Target, a Cwf19-like C-terminal domain-containing protein from Rhabditomorpha: MYTRETERNKTKMPSQRMTKSSCFDVVLLVVERNSENDDKYAPGCPRNQERCDDGPRNKQPVGPCWFCLSNVDAEKHLVVAIGTHCYAAMPKGPLTEDHVMVLSVGHIQSQVAAPVEVRDEIEKFKNAFTLMANKQGKALVTFERNFRTQHLQVQMVMVDKSSTKALKSSFTSAAACAGFELVTMGPDENLLDMVNEGCPYFVAELPDGSKLFTRNMKGFPLQFGREVLASTPILDCEDKVDWKSCVLAKEEETELVNKLKADFKPFDFTADDDSD

Starting design, a 64-residue minibinder: MSSFLNSLSPADRAELEAFYRKNKRILKEIMKDDDPDSPETREILRALAARQAEFFARLEARQQ

Structure prediction before any mutation:
């Protein structure tokens, strides 16, 4: 269920040149110069425009939304935890055995479109999964792709701590090879100040708390976050970039989710459910 | 839609919170079921979706 948007977006992605060594050489030179000239408001949807031409506008489901928990066809065996405003679930075709997404319970397009209660609960999940990752010698990387999305989903992937030093360069080099620049968000900047509701964006948060951002999503690689994290030296599982190539049987998914629930239980703030 | 939700009065925010808490309880009970695809569960989920749409429509209208 969680992969329907990714599949649709994959079929629209243009051909990309991705020769890592040649792109790497050019990208390092260009990225350093652009970073030094620091233009955080690269071409794309302007901050003060009411909406983008390509931005979704509908707050209600148009047809079935596969990410709404009320959808009778949703694959509920993938659900890890249910909070008041958000829930955590394993995606179809997970990158790792502990790969999760955090999604709003309500039909909300993106973090920028979300009310404060949803954003706060996303942070609670982020913190809880960070603690879980740390216990296992891992660190949490999160990313959100908001481009023609029906429903908010924040991908949360745990990587070995030994790989964390390469994360920023892996993201920035991959973006540059695809013809895009990721801007590092400053300490007093937040996502709501960088993009208007309804406008597309990509954002990644690294274990050190730094965030990498772009509003320029036309032609942006459909599987960008997965491509970066699947690469060497991060997860080294490039055969899993396309989620369809690593879809698991329901029985295996159930076993992985049950293990993940058990690992998450000590950090699971949603178990503090209030009675009426 | 996000901006309307962020501008809610304290009373309306409390009502929204209570609505979400009720939905959370219903969903957690459904997830305990060994057969979540039963006709009873599907009807509960369909009713939940309809109730959610009505709730937000009323809340939105109240803010005009």

The site consists largely of target loops, including L69 to D73, G83 to H85 and V105 to I108, together with nearby residues such as K76, I82, P115, E117 and T270. The binder meets it with an N-terminal loop and two helices. Every structure and binding outcome here comes from a computer prediction, and none has been measured.

Each variant is made from the working design, the best one up to that point, and compared with it. Edits always name binder residues.

## Variant 1: M1R

M1, at the tip of the binder's N-terminal loop, rests against target K59. Is M1R an improvement over the starting design?

Result: No, it is predicted to be on par, and the edit is not kept. The arginine finds no lasting partner and the binder's pose shifts, which suggests that the methionine's contact with K59 contributes little.

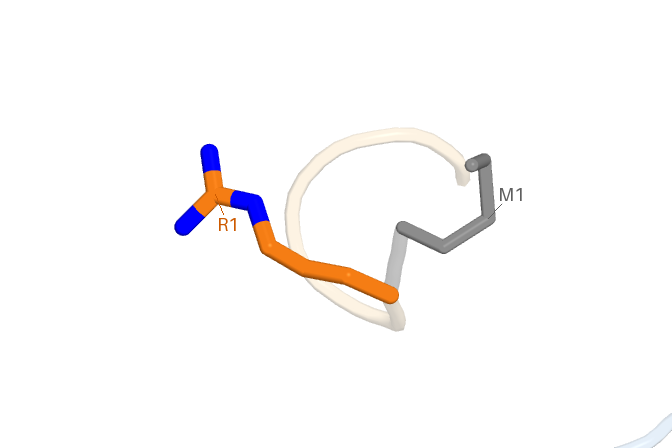
M1R, with the old binder laid onto the new pose, the old side chain gray and the new one orange; target residues, blue in close-ups, are too distant to be drawn here. In every panel, a dashed line is a polar contact in that particular model; a bond that most other predictions lack is treated as absent in the text.

## Variant 2: R21L, K24V, R25V

On binder helix 1, R21 grazes target T84 and R25 grazes target D276. Binder K24 lies against target I82 and G83, hydrogen-bonds to the T270 backbone and forms a salt bridge with D273. Do R21L, K24V and R25V undermine what the working design does well?

Result: Yes, predicted binding weakens, and the edits are dropped. The variant cannot be placed reliably on the target. Valine cannot make lysine's polar side-chain contacts, a plausible cost, but the blame cannot be assigned to one edit.

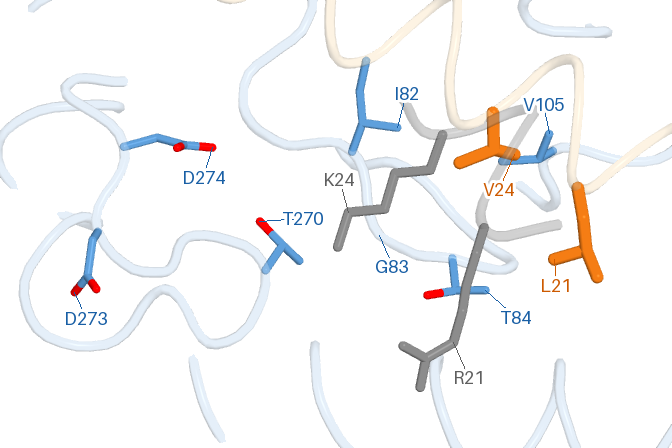
K24V and R21L, with target I82, G83, T84, V105, T270, D273 and D274.

## Variant 3: R21H

Binder R21, with its light touch on target T84, now changes alone. What is the call on R21H: keep, cut or indifferent?

Result: Cut; predicted binding worsens, again without a trustworthy pose. So faint a contact hardly explains the loss. Both histidine and the earlier leucine give up a dependable positive charge, which may matter near acidic target D273 and D274.

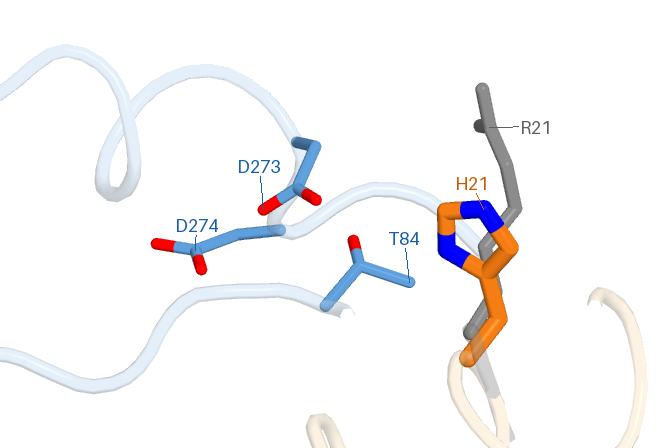
R21H, with target T84, D273 and D274.

## Variant 4: L5K

L5, in the binder's N-terminal loop, sits against target P115. After L5K, how well is the binder expected to bind?

Result: Probably less well, so leucine stays. The pose becomes uncertain. A proline ring offers a nonpolar surface with nothing to offset a charge, so it likely suits leucine better than lysine.

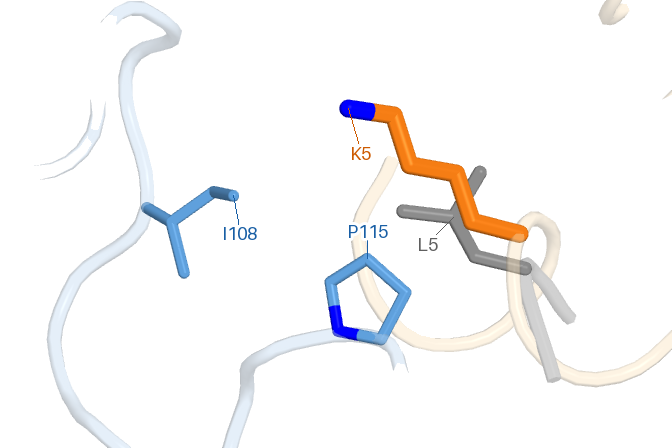
L5K, with target I108 and P115.

## Variant 5: S2Y

In the same loop, binder S2 touches target A113 and hydrogen-bonds to its backbone. Does S2Y strengthen, weaken or preserve binding?

Result: It preserves binding by this estimate, and is not adopted. The verdict is doubtful because the variant has no reliable pose, which also leaves the tyrosine's contacts unknown.

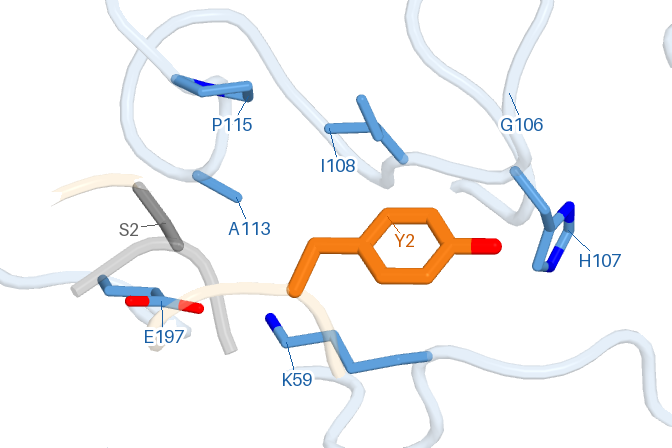
S2Y laid onto the earlier design's pose, with target residues including I108, A113, P115 and E197.

## Variant 6: L27Y

L27, on binder helix 1, leans against target L69. How does binding shift, if at all, with L27Y?

Result: Predicted binding shifts sharply upward, and this becomes the working design. The tyrosine keeps target L69, reaches S70 and I82, and hydrogen-bonds to the S70 backbone. Its ring probably covers nonpolar surface that leucine could not reach, while its hydroxyl can pair with the exposed loop backbone. Elsewhere, binder R42 gains a hydrogen bond to the backbone of target V72.

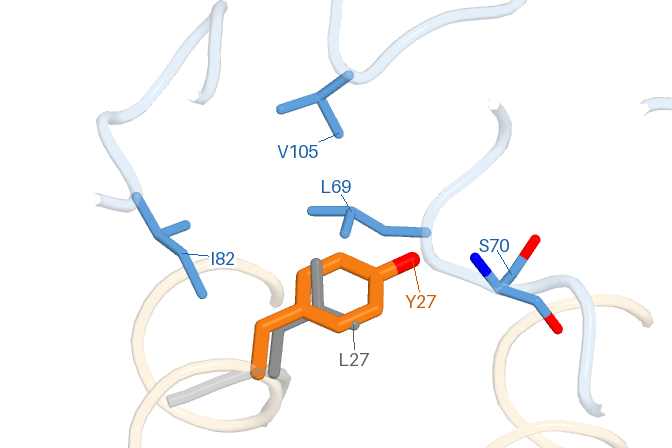
L27Y, with target L69, S70, I82 and V105.

## Variant 7: E17H, Y20T, R25A

Along binder helix 1, E17 hydrogen-bonds to target H85, Y20 covers target T84, H85 and V105, and R25 now forms a salt bridge with target D276. Is the combination of E17H, Y20T and R25A an improvement?

Result: No, it is a predicted step backward and is discarded. The new histidine only brushes target H85, the threonine retains just H85, and the alanine has no stable partner. Any of these losses could contribute.

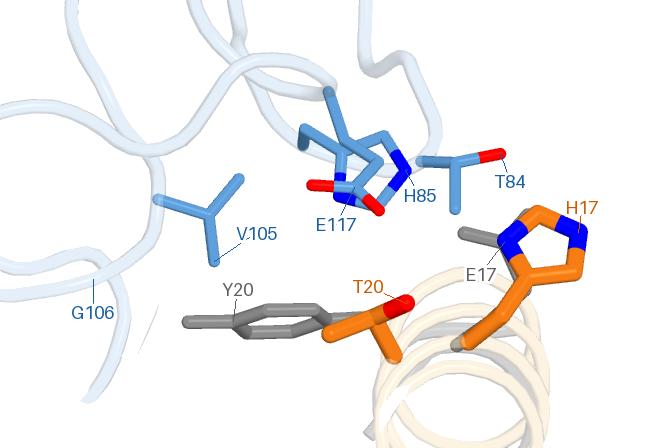
Y20T and E17H, with target T84, H85, V105, G106 and E117.

## Variant 8: M31Y

M31, a turn beyond Y27 on binder helix 1, contacts target K76, V79 and I82. Does M31Y undermine the working design?

Result: No, it builds on it, with better predicted binding, and Y31 is carried forward. The tyrosine holds the old contacts and adds target L69, so a broad ring seems to fill this largely nonpolar patch better than methionine. Binder D37 also gains a salt bridge with target K76, while binder K28 loses one with target D274.

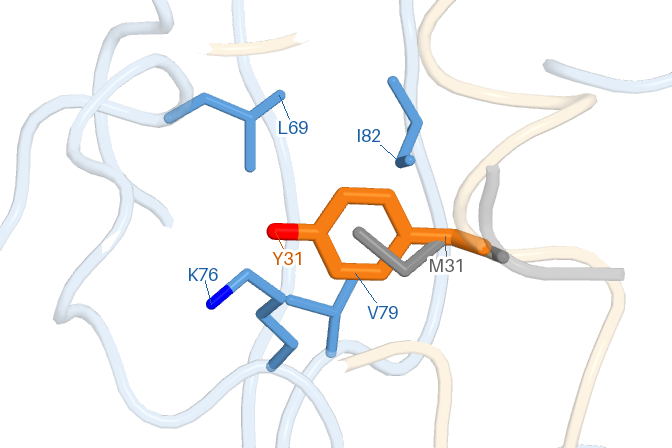
M31Y, with target L69, K76, V79 and I82.

## Variant 9: K28R, Y31F, D37Q

Binder K28 lies against target I82 and T270, hydrogen-bonding to the latter. Binder Y31 covers target L69, K76, V79 and I82, and D37, in the loop between the binder's helices, pairs with target K76. Should K28R, Y31F and D37Q be kept, cut or treated as indifferent?

Result: Cut; modelled binding worsens. The phenylalanine touches the same residues as tyrosine did. The arginine leaves target I82 but bonds to the T270 backbone and pairs with D274, while the neutral glutamine forfeits the K76 salt bridge. The lost packing and charge pair are reasonable suspects, though no edit is isolated.

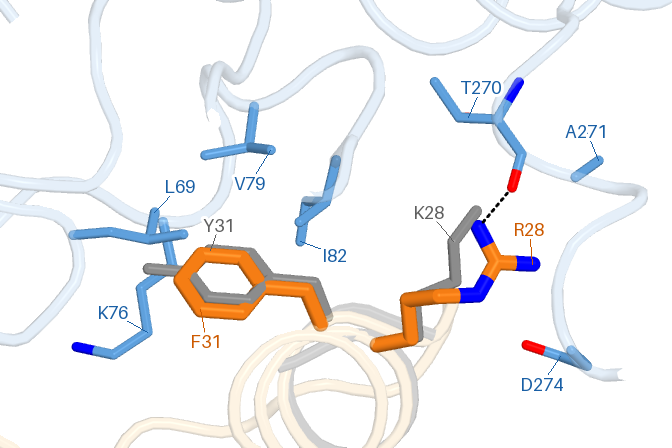
Y31F and K28R, with target residues including L69, K76, V79, I82, T270 and D274.

## Variant 10: E60R

E60, late in binder helix 2, makes no persistent contact with the target. How well is the binder expected to bind after E60R?

Result: Probably less well, and the edit is dropped. The arginine has no target partner either. Binder D37 loses its packing against target K76, but hydrogen bonds appear elsewhere, so the contacts do not explain the decline.

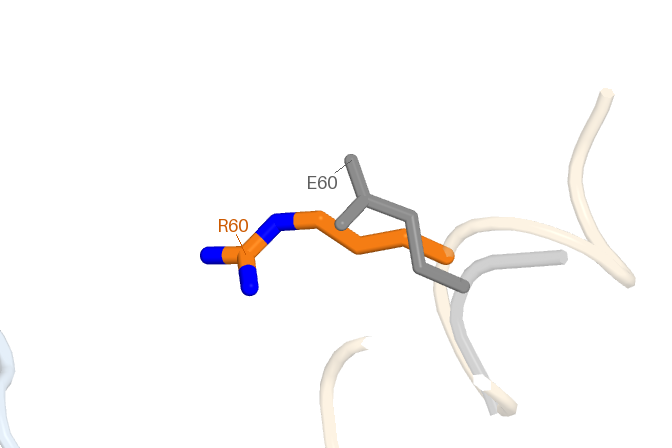
E60R, with no target residue near enough to be drawn.

## Variant 11: Q52E

Q52, on binder helix 2, just reaches target S70. Is Q52E likely to strengthen, weaken or preserve binding?

Result: By this estimate it preserves binding, and the working design stands. The glutamate skims target S70, V105, G106 and H107, apparently too lightly to make a difference.

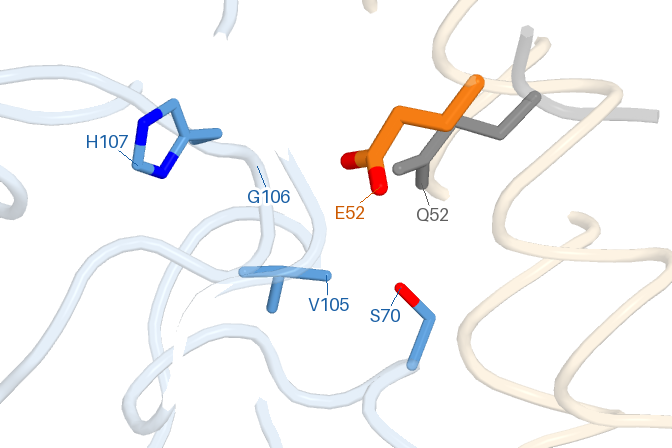
Q52E, with target S70, V105, G106 and H107.

## Variant 12: R25K

In the current working design, R25 on binder helix 1 has no regular target partner. Which way, if any, does R25K move binding?

Result: Predicted binding hardly moves, and the edit is set aside. The lysine keeps the positive charge and only grazes target D274, as might be expected of a conservative swap at the edge of an interface.

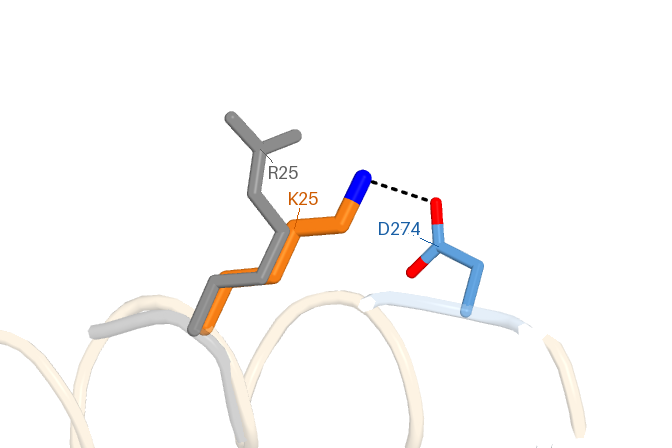
R25K, with target D274.

## Variant 13: L16R, R25K, Q52E

L16 and R25 on binder helix 1 lack stable target contacts, and Q52 on helix 2 lightly touches target S70. Do L16R, R25K and Q52E together improve on the working design?

Result: Yes, they are a predicted improvement, and all three are carried forward. Binder E52 now hydrogen-bonds to target S70, R16 brushes target H85, I108, P115 and V118, and K25 brushes target D276. Binder Y20 and Y27 both gain contact with target V105. R25K and Q52E were each neutral alone, so the gain may come from L16R or from the combination; L16R alone is untested.

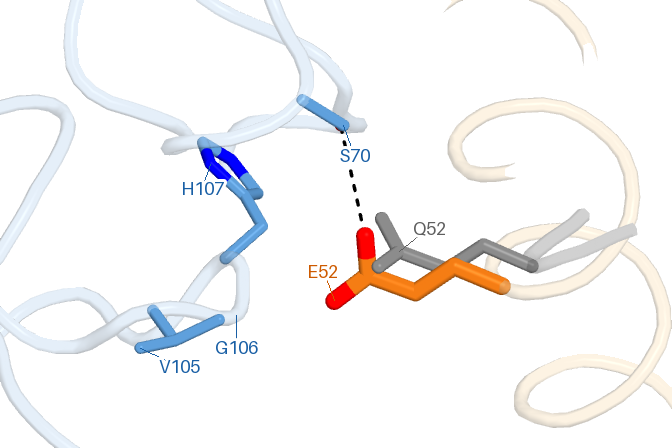
Q52E within the three-edit variant, with target S70, V105, G106 and H107.

## Variant 14: A49G

A49, on binder helix 2, makes glancing contact with target S70. Does A49G undermine the working design?

Result: No, it keeps pace in the prediction, though it is not taken up. Glycine touches S70 just as faintly, suggesting that the alanine's methyl group adds little here.

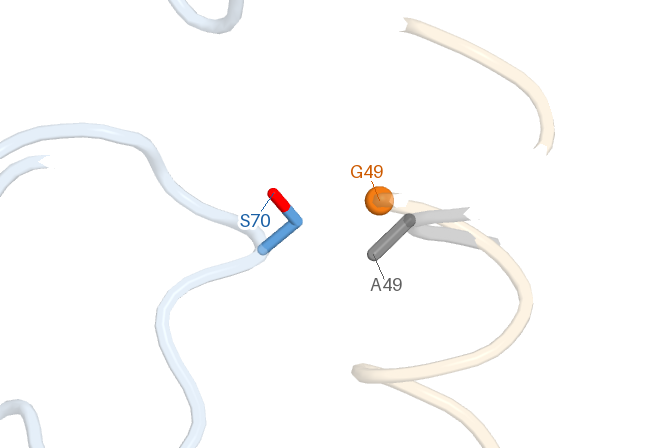
A49G, with target S70.

## Variant 15: S7R

S7, in the binder's N-terminal loop, has no consistent target contact. Is S7R one to keep, one to cut, or indifferent?

Result: Indifferent; computed binding is flat, and serine stays. The arginine finds no partner either, which probably leaves its extra length and charge unused.

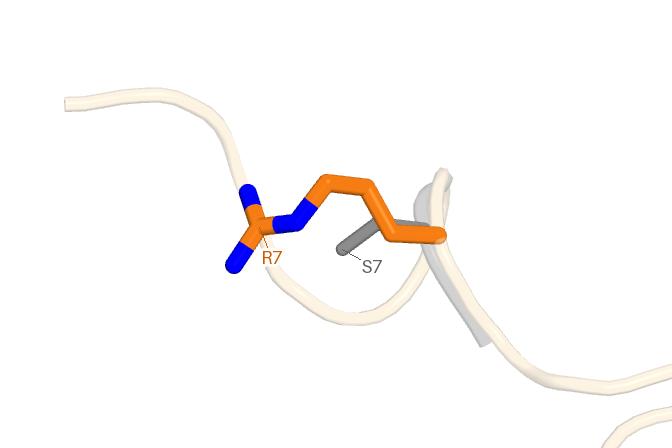
S7R, with no target residue close enough to show.

## Variant 16: S3P, Y20D, K28E

The backbone of binder S3 hydrogen-bonds to target E197. Binder Y20 spans target T84, H85, V105 and G106, while binder K28 lies against target I82 and hydrogen-bonds to its backbone and to T270. After S3P, Y20D and K28E, how well should the binder bind?

Result: Probably less well, so none is kept. Proline, which has no backbone NH to donate, loses the bond to target E197. The aspartate gains a hydrogen bond to target H85 but no longer reaches V105 or G106. The glutamate loses lysine's contacts and brings negative charge close to target D274. Each change could play a part.

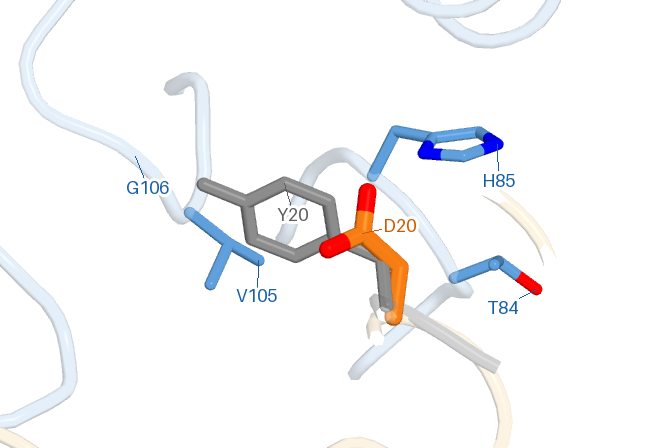
Y20D, with target T84, H85, V105 and G106.

## Variant 17: N6S

N6, in the binder's N-terminal loop, hydrogen-bonds to the backbone of target A114. Does N6S strengthen, weaken or preserve binding?

Result: It preserves binding by this estimate, and the working design is unchanged. The shorter serine loses the bond and only skims target A113, A114 and P115. That bond may be dispensable, or a new salt bridge between binder D35 and target K250 may offset its loss.

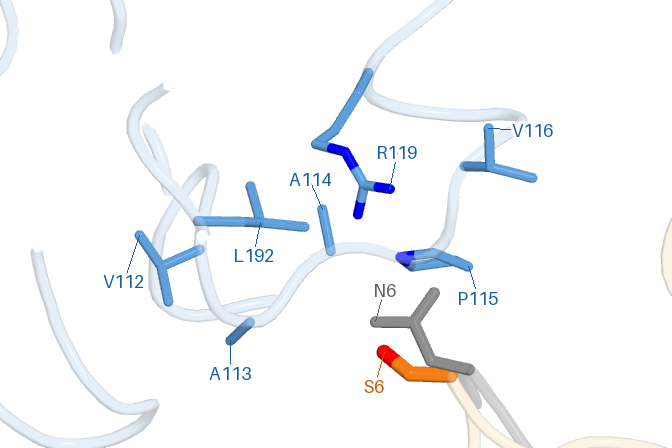
N6S, with target residues including A113, A114, P115 and R119.

## What this target wants

The best design overall is variant 13, which carries L16R, R25K, L27Y, M31Y and Q52E. It is predicted to bind far better than the starting design, and its interface is modelled with confidence.

Final design: MSSFLNSLSPADRAEREAFYRKNKKIYKEIYKDDDPDSPETREILRALAAREAEFFARLEARQQ

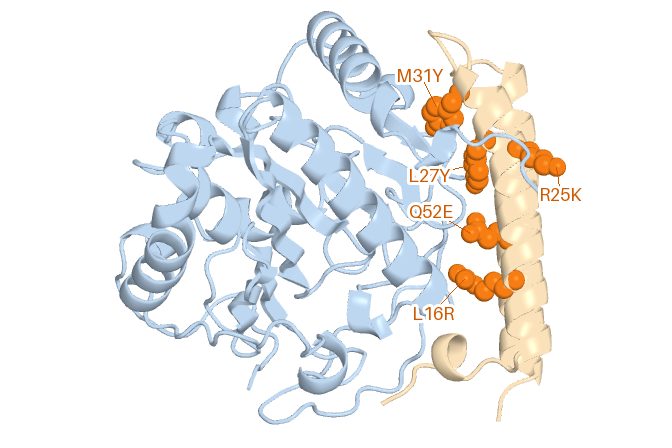
The final complex, with the target pale blue, the binder pale orange and the side chains that differ from the start as orange spheres.

Above all, the predictions favor large aromatic side chains on binder helix 1 facing target L69 and I82. Tyrosine at binder position 27 brings the largest predicted gain and also bonds to the target's S70 backbone. Tyrosine at 31 extends the coverage across target K76 and V79, although the need for its hydroxyl is unsettled. Binder Y20 covers target T84, H85, V105 and G106, and both variants that shrink it fare worse, each with other edits present.

Around these rings, the predictions favor a nonpolar binder residue at 5 against target I108 and P115, and arginine at 21. Evidence from combined edits supports binder lysines at 24 and 28, lying along target I82 to T84 and bonding to T270, as well as E17 for target H85 and D37 for target K76. Binder R16, K25 and E52 are favored as a set. Binder R13 pairs with target E117, and R42 and L45 meet target V72, but these positions are untested.

The predictions argue against a positive charge at binder position 5 or 60 and, less directly, against an acid at 28 near target D274 or a proline at 3. The edits tried at binder positions 1, 6, 7 and 49, and more doubtfully at 2, leave predicted binding about where it was.